# Side-chain changes in a minibinder for the SETD7 SET domain

The target was the SET domain of the histone-lysine N-methyltransferase SETD7 from Halocynthia roretzi.

Target sequence: ELVYAAPSKIPNAGEGLYAKCDVDQDTVMAFYNGVRLKQDEVENRDWSQNSNTISLTDDIAIDVPEEYVSTDNYCASLGHKVNHSFDPNCRYDIYQHPRFGFIKCVRTIRGVSEGDELTVHYT

Starting minibinder, 90 residues: SKKRMLIDEKKFIEDMIADEDLSNWKEQLKEIFAGSKEIAKKLNKEQKALLYLVYNIPARILKAGTVTDKSLKKLLSEMADMLQEIIKSV

The site on the target included a helical stretch from Gln39 to Trp47, strand residues such as Tyr32, Ser55 and Tyr92, and loops bearing Ile10 to Ala13, His84, Phe86, Tyr122 and Thr123.

All structures and binding outcomes described here came from computational prediction, and none was measured. Each trial changed binder residues in the parent, meaning the best design up to that point.

## Trial 1: Tyr52His and Val67Met

Tyr52, in the binder's third helix, lay against target Ile10, Ala13 and His84, while Val67, in the following loop, touched target Trp47. The variant was predicted to bind worse than the parent. It could not be placed reliably on the target. A smaller, more polar ring at 52 may have weakened packing, though either change could have been responsible.

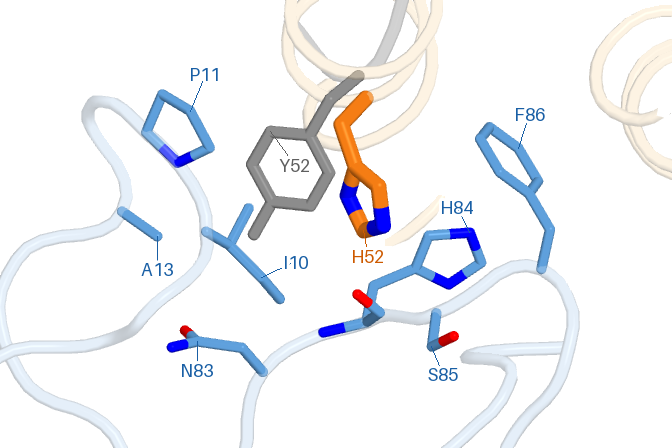
Tyr52His is shown near target Ile10, Ala13 and His84, with the old side chain gray, the new one orange and target residues blue. The close-ups each come from a single predicted structure, whose polar contacts are dashed; some don't hold up in repeat predictions, and the text doesn't count them.

## Trial 2: Leu53Phe and Leu62Phe

These third-helix leucines touched target Asn12 and Thr123, respectively. Modelled against the target, the variant lost affinity. Its position was uncertain, and one or both rigid rings may have been too bulky.

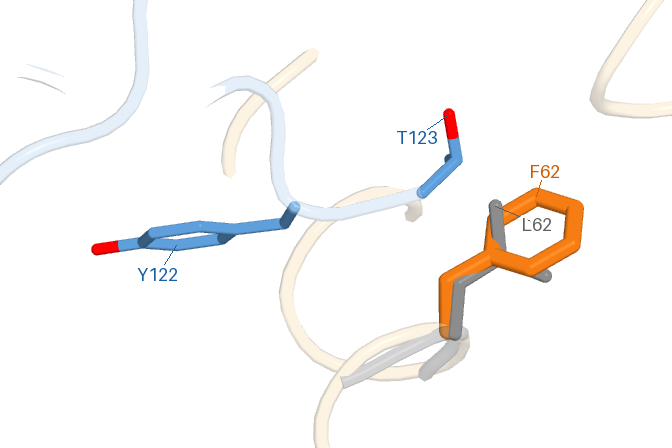
Leu62Phe is shown beside target Tyr122 and Thr123.

## Trial 3: Lys63His

Lys63, late in the third helix, hydrogen-bonded to target Tyr32 and nestled among Tyr32, Ile54, Tyr92 and Tyr122. Its backbone also bonded to that of target Ser55. For the computed complex, this change was strongly affinity-reducing. No dependable arrangement emerged. Lysine's long, amine-tipped chain probably suited the aromatic pocket in a way a short ring could not.

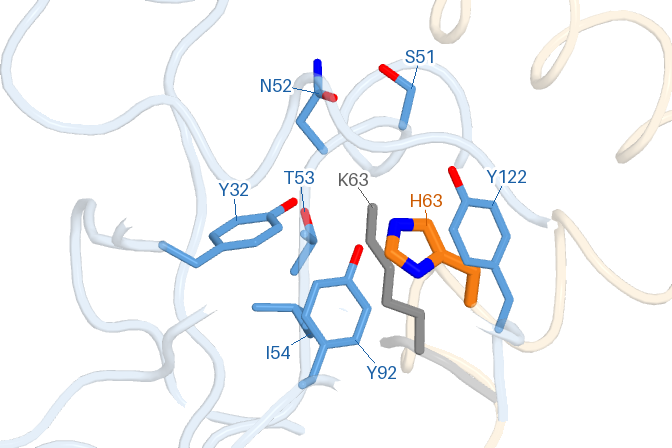
Lys63His is shown among target Tyr32, Ile54, Tyr92 and Tyr122.

## Trial 4: Phe33Ile and Lys63Ile

Phe33, in the second helix, contacted target His84, His121 and Thr123, while Lys63 occupied the tyrosine pocket. Introducing both isoleucines greatly impaired predicted binding. The interface was unresolved. Losing lysine's reach and amine may have been enough, leaving the effect of Phe33Ile unknown.

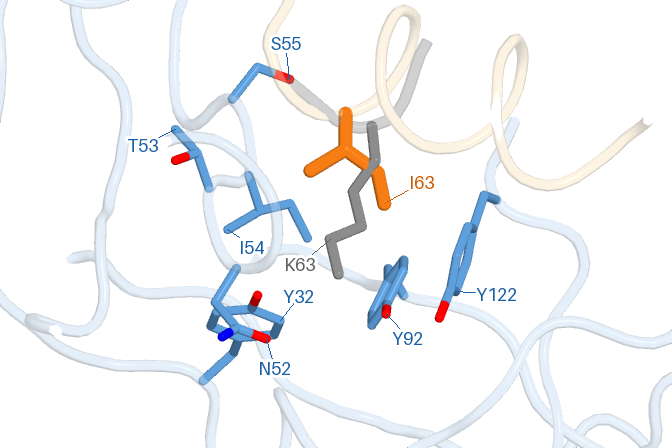
Lys63Ile, laid onto the parent's pose, is shown with target Tyr32, Tyr92 and Tyr122.

## Trial 5: Tyr52Val and Leu75Tyr

Tyr52 met target Ile10, Ala13 and His84, and Leu75, in the fourth helix, met target Trp47. The variant ranked below the parent. Without a trustworthy structure, lost aromatic surface at 52 and crowding at 75 were both plausible causes.

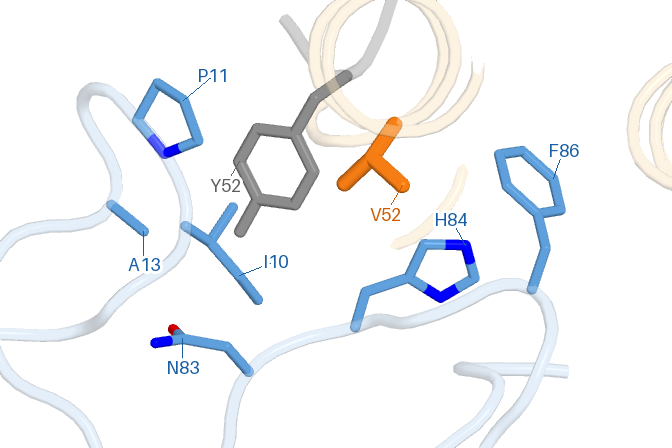
Tyr52Val is shown near target Ile10, Ala13 and His84.

## Trial 6: Glu27Lys and Tyr55Ala

Glu27, in the second helix, had no consistent partner, whereas Tyr55, in the third, rested on target Phe86. The prediction was a loss in affinity. No clear placement followed. Removing the aromatic contact seemed the likelier cause, although the charge reversal was not tested separately.

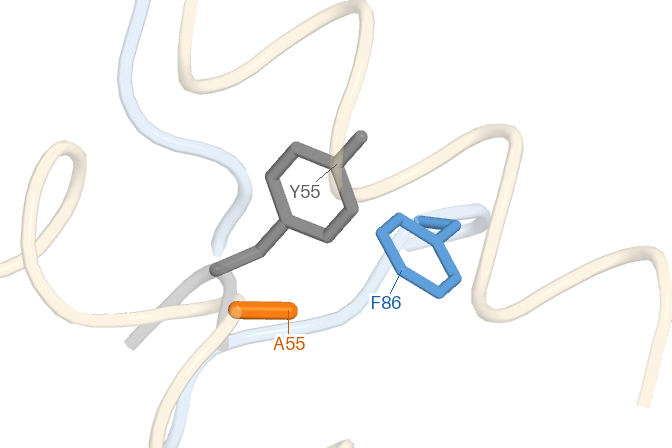
Tyr55Ala is shown beside target Phe86.

## Trial 7: Lys63Asp

Aspartate replaced the lysine that reached target Tyr32 and the neighboring rings. In the modelled complex, this sharply reduced affinity. The contacts could not be assigned, but a short, negative side chain was probably ill suited to aromatic faces, which favor cations.

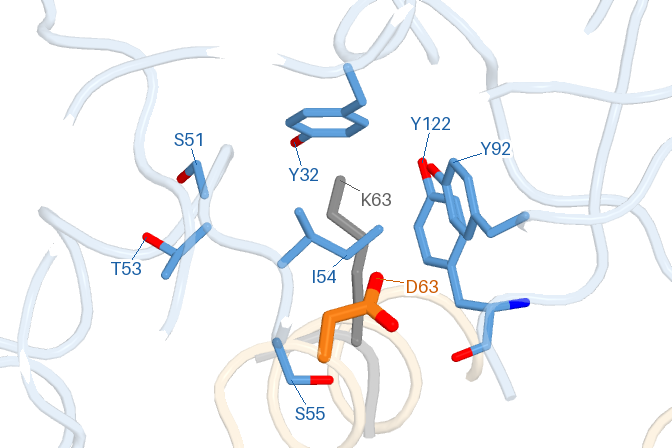
Lys63Asp, laid onto the parent's pose, is shown with target Tyr32, Tyr92 and Tyr122.

## Trial 8: Thr66Gln

Thr66, in the binder's loop, fitted against target Gln39, Val42 and Glu43 and hydrogen-bonded to Glu43. Glutamine here impaired predicted binding. The geometry was left in doubt, but threonine's compact shape may have held its hydroxyl at a distance that the longer glutamine overshot.

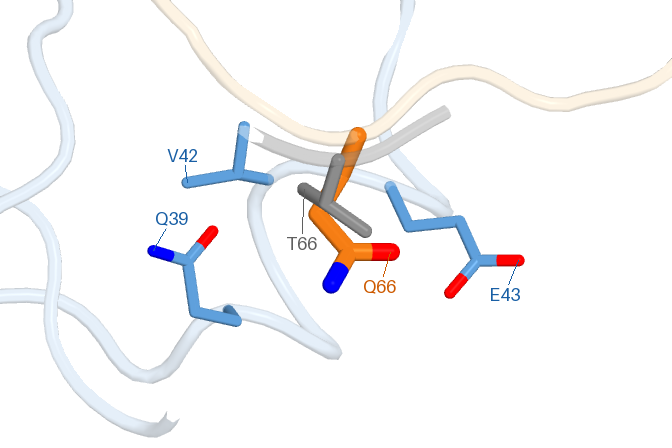
Thr66Gln is shown with target Gln39, Val42 and Glu43.

## Trial 9: Leu62Asn and Ala64Gly

Leu62 touched target Thr123, while Ala64, ending the third helix, only grazed target Val42, Trp47 and Thr53 to Ser55. This pair fared far worse than the parent. No convincing complex formed in the model. Asparagine may have cost nonpolar packing, and either replacement could have loosened the helix around Lys63.

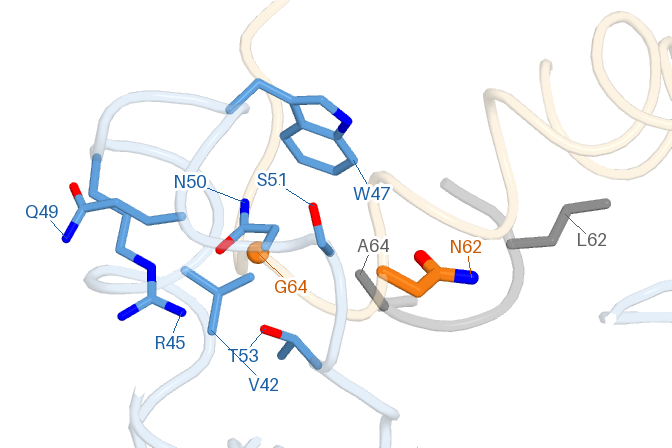
Ala64Gly and Leu62Asn, laid onto the parent's pose, are shown with target Val42, Trp47 and Thr53.

## Trial 10: Lys63Ser

Serine replaced the lysine lying among target Tyr32, Ile54, Tyr92 and Tyr122. The computed result was a large loss in affinity. Placement was again unreliable. Serine can form hydrogen bonds but, like histidine, isoleucine and aspartate, presumably lacked the necessary reach and positive charge.

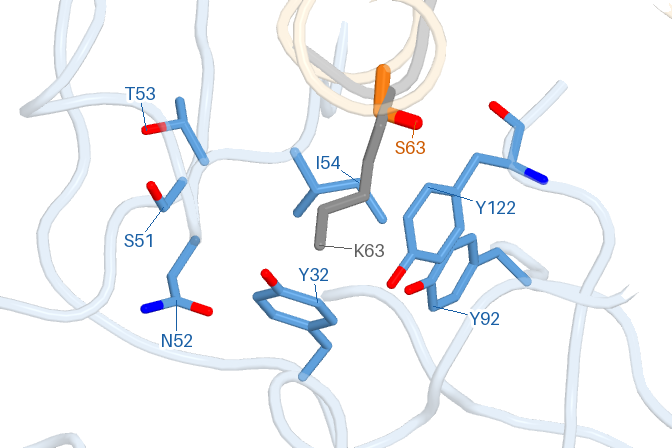
Lys63Ser, laid onto the parent's pose, is shown with target Tyr32, Tyr92 and Tyr122.

## Trial 11: Leu62Val and Val67Pro

Leu62 and Val67 contacted target Thr123 and Trp47, respectively. Together, the changes were predicted to be strongly affinity-reducing. The binder had no well-defined position. Valine's weaker helix preference or proline's constrained backbone may have distorted the segment around Lys63.

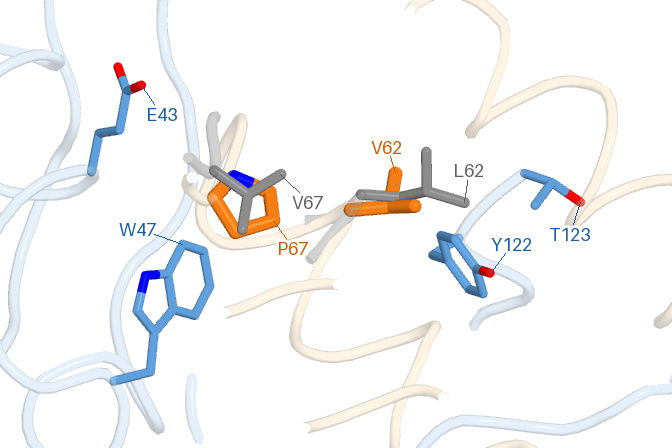
Val67Pro and Leu62Val are shown with target Glu43, Trp47, Tyr122 and Thr123.

## Trial 12: Thr68Ser and Ser71Asn

Thr68, in the loop, leaned on target Glu43, while Ser71, in the fourth helix, made no lasting contact. Introducing the pair improved predicted binding, and both were carried forward. Ser68 hydrogen-bonded to the backbone of target Glu43 through its own backbone and side chain. Asn71 bonded to the backbones of target Glu43 and Arg45 and lay against Trp47. The longer amide probably bridged a gap while the smaller serine let the loop settle, though neither was tested alone.

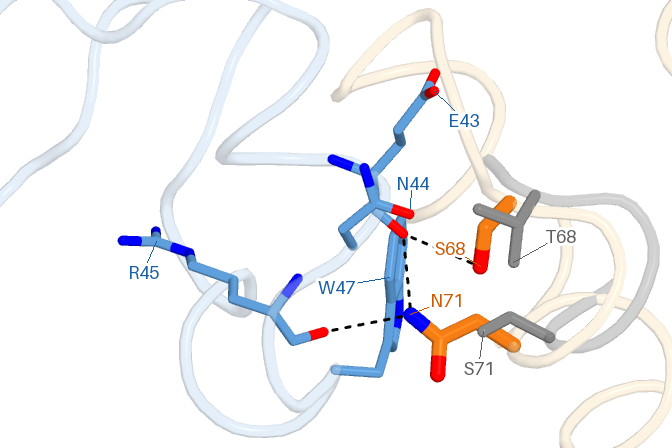
Thr68Ser and Ser71Asn are shown with target Glu43, Arg45 and Trp47.

## Trial 13: Ala40Leu and Arg60Lys

In the new parent, second-helix Ala40 lacked a stable contact, while third-helix Arg60 touched target Ser51 and hydrogen-bonded to its backbone. The variant ranked above the parent and replaced it. Leu40 reached target Phe86, and Lys60 kept the Ser51 interactions while adding target Tyr122, although Lys63 lost its packing against target Tyr32. Extra nonpolar contact from either change could explain the gain.

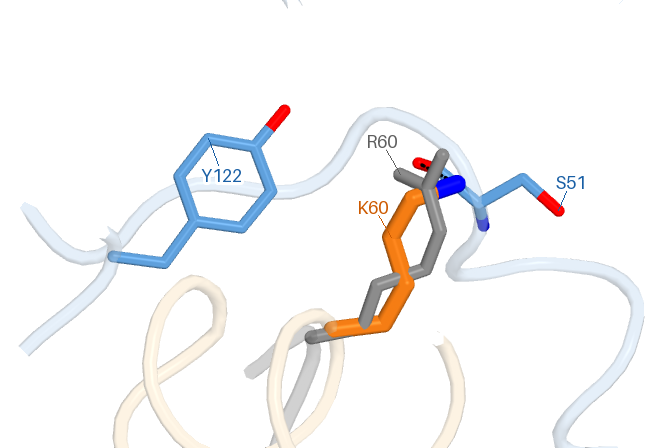
Arg60Lys is shown with target Ser51 and Tyr122.

## Trial 14: Ile61Val and Asn71Asp

Third-helix Ile61 and Asn71 both touched target Trp47, and Asn71 also bonded to the target backbone at Glu43 and Arg45. The variant showed a predicted loss in affinity. Val61 retained its contact, but Asp71 merely brushed its neighbors, Ser68 lost its bonds to target Glu43, and Ala64 lost contact with target Trp47. A likely reason was that aspartate's side chain cannot donate hydrogen bonds to backbone carbonyls, though valine may have contributed.

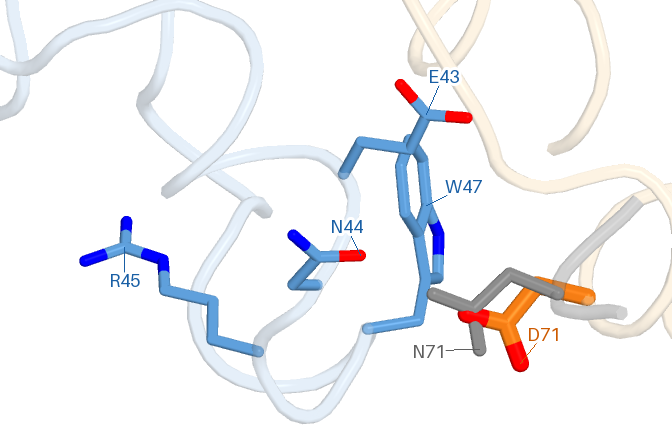
Asn71Asp is shown with target Glu43, Arg45 and Trp47.

## Trial 15: Phe33Tyr and Leu75His

Phe33 now rested on target His84 and Phe86, and Leu75 on target Trp47. For the modelled complex, the pair was strongly affinity-reducing. Tyr33 added a hydrogen bond to target His84 and contacts with His121 and Thr123, and His75 still met Trp47. However, binder Ser68 and Asn71 lost their bonds to target Glu43. That disruption may have outweighed the additions, but it could not be traced to one change.

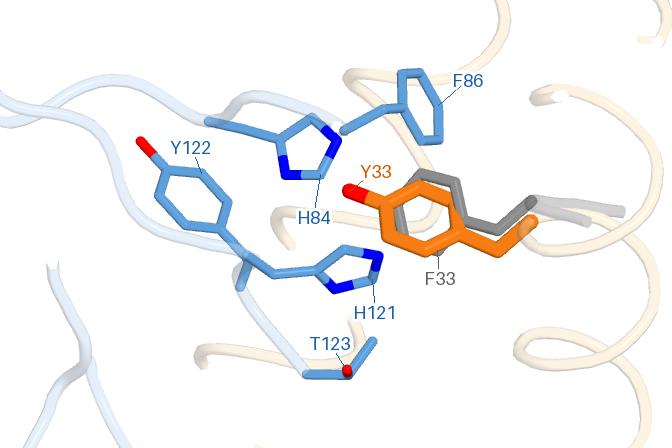
Phe33Tyr is shown with target His84, Phe86, His121 and Thr123.

## Trial 16: Gly65Leu and Val67Arg

In the binder's loop, Gly65 skimmed target Ser55 and Val67 contacted target Trp47. Introducing these changes severely impaired predicted binding. No reliable binding mode emerged. The turn may have needed glycine's flexibility, or lacked room for the larger side chains.

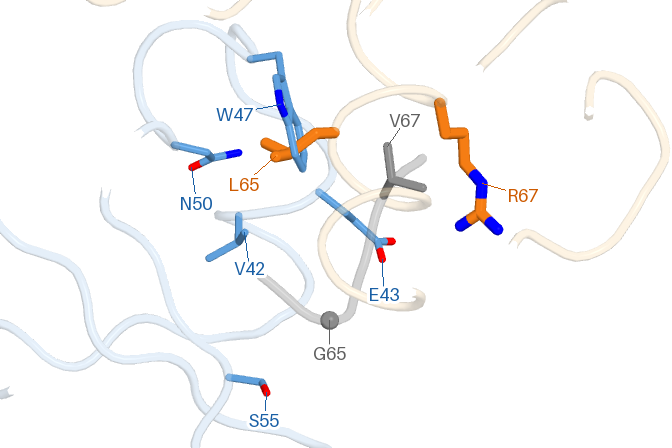
Gly65Leu and Val67Arg, laid onto the parent's pose, are shown with target Val42, Trp47 and Ser55.

## Trial 17: Phe33Met

Methionine replaced the ring lying against target His84 and Phe86. The variant ranked better than the parent and was kept. Met33 held both contacts, while binder Tyr52 gained target Asn12 and Ala13 and lost Pro11. A flexible side chain may have let the helices seat better, although the contacts did not clearly explain the gain.

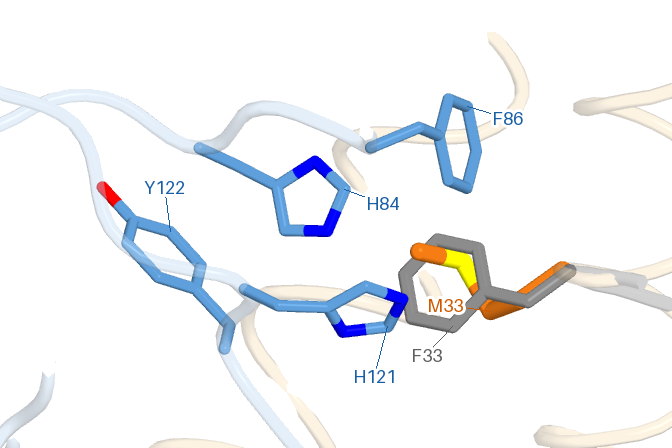
Phe33Met is shown with target His84, Phe86, His121 and Tyr122.

## The resulting design

The best design came from trial 17 and carried Phe33Met, Ala40Leu, Arg60Lys, Thr68Ser and Ser71Asn. It ranked far above the start, with a confidently predicted interface.

Final sequence: SKKRMLIDEKKFIEDMIADEDLSNWKEQLKEIMAGSKEILKKLNKEQKALLYLVYNIPAKILKAGTVSDKNLKKLLSEMADMLQEIIKSV

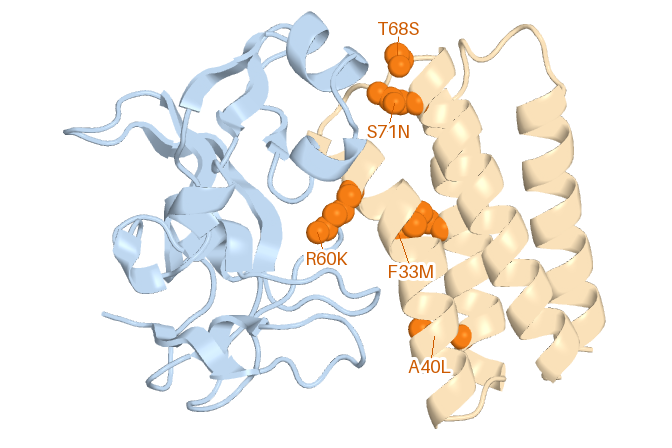
The final complex is shown with the target pale blue, the binder pale orange and side chains differing from the start as orange spheres.

## What this target wants

The predictions most clearly favored lysine at binder position 63, within the target's tyrosine pocket. Along the target helix, they favored compact Thr66 and the hydrogen-bond donors Ser68 and Asn71, with nonpolar Ile61, Val67 and Leu75 around target Trp47.

Near target His84 and Phe86, the preferred binder offered flexible Met33, nonpolar Leu40 and aromatic Tyr55. Its Tyr52 and Leu53 covered the target loop around Asn12, while Lys60 and Leu62 met target Tyr122 and Thr123.

The predictions argued against replacing Lys63 or exchanging Thr66 for a longer amide. More tentatively, because the changes came in pairs, they disfavored shrinking the tyrosines at 52 and 55, placing an acid at 71, replacing Leu62 or Leu75, and adding bulk or proline to the loop at 65 to 67.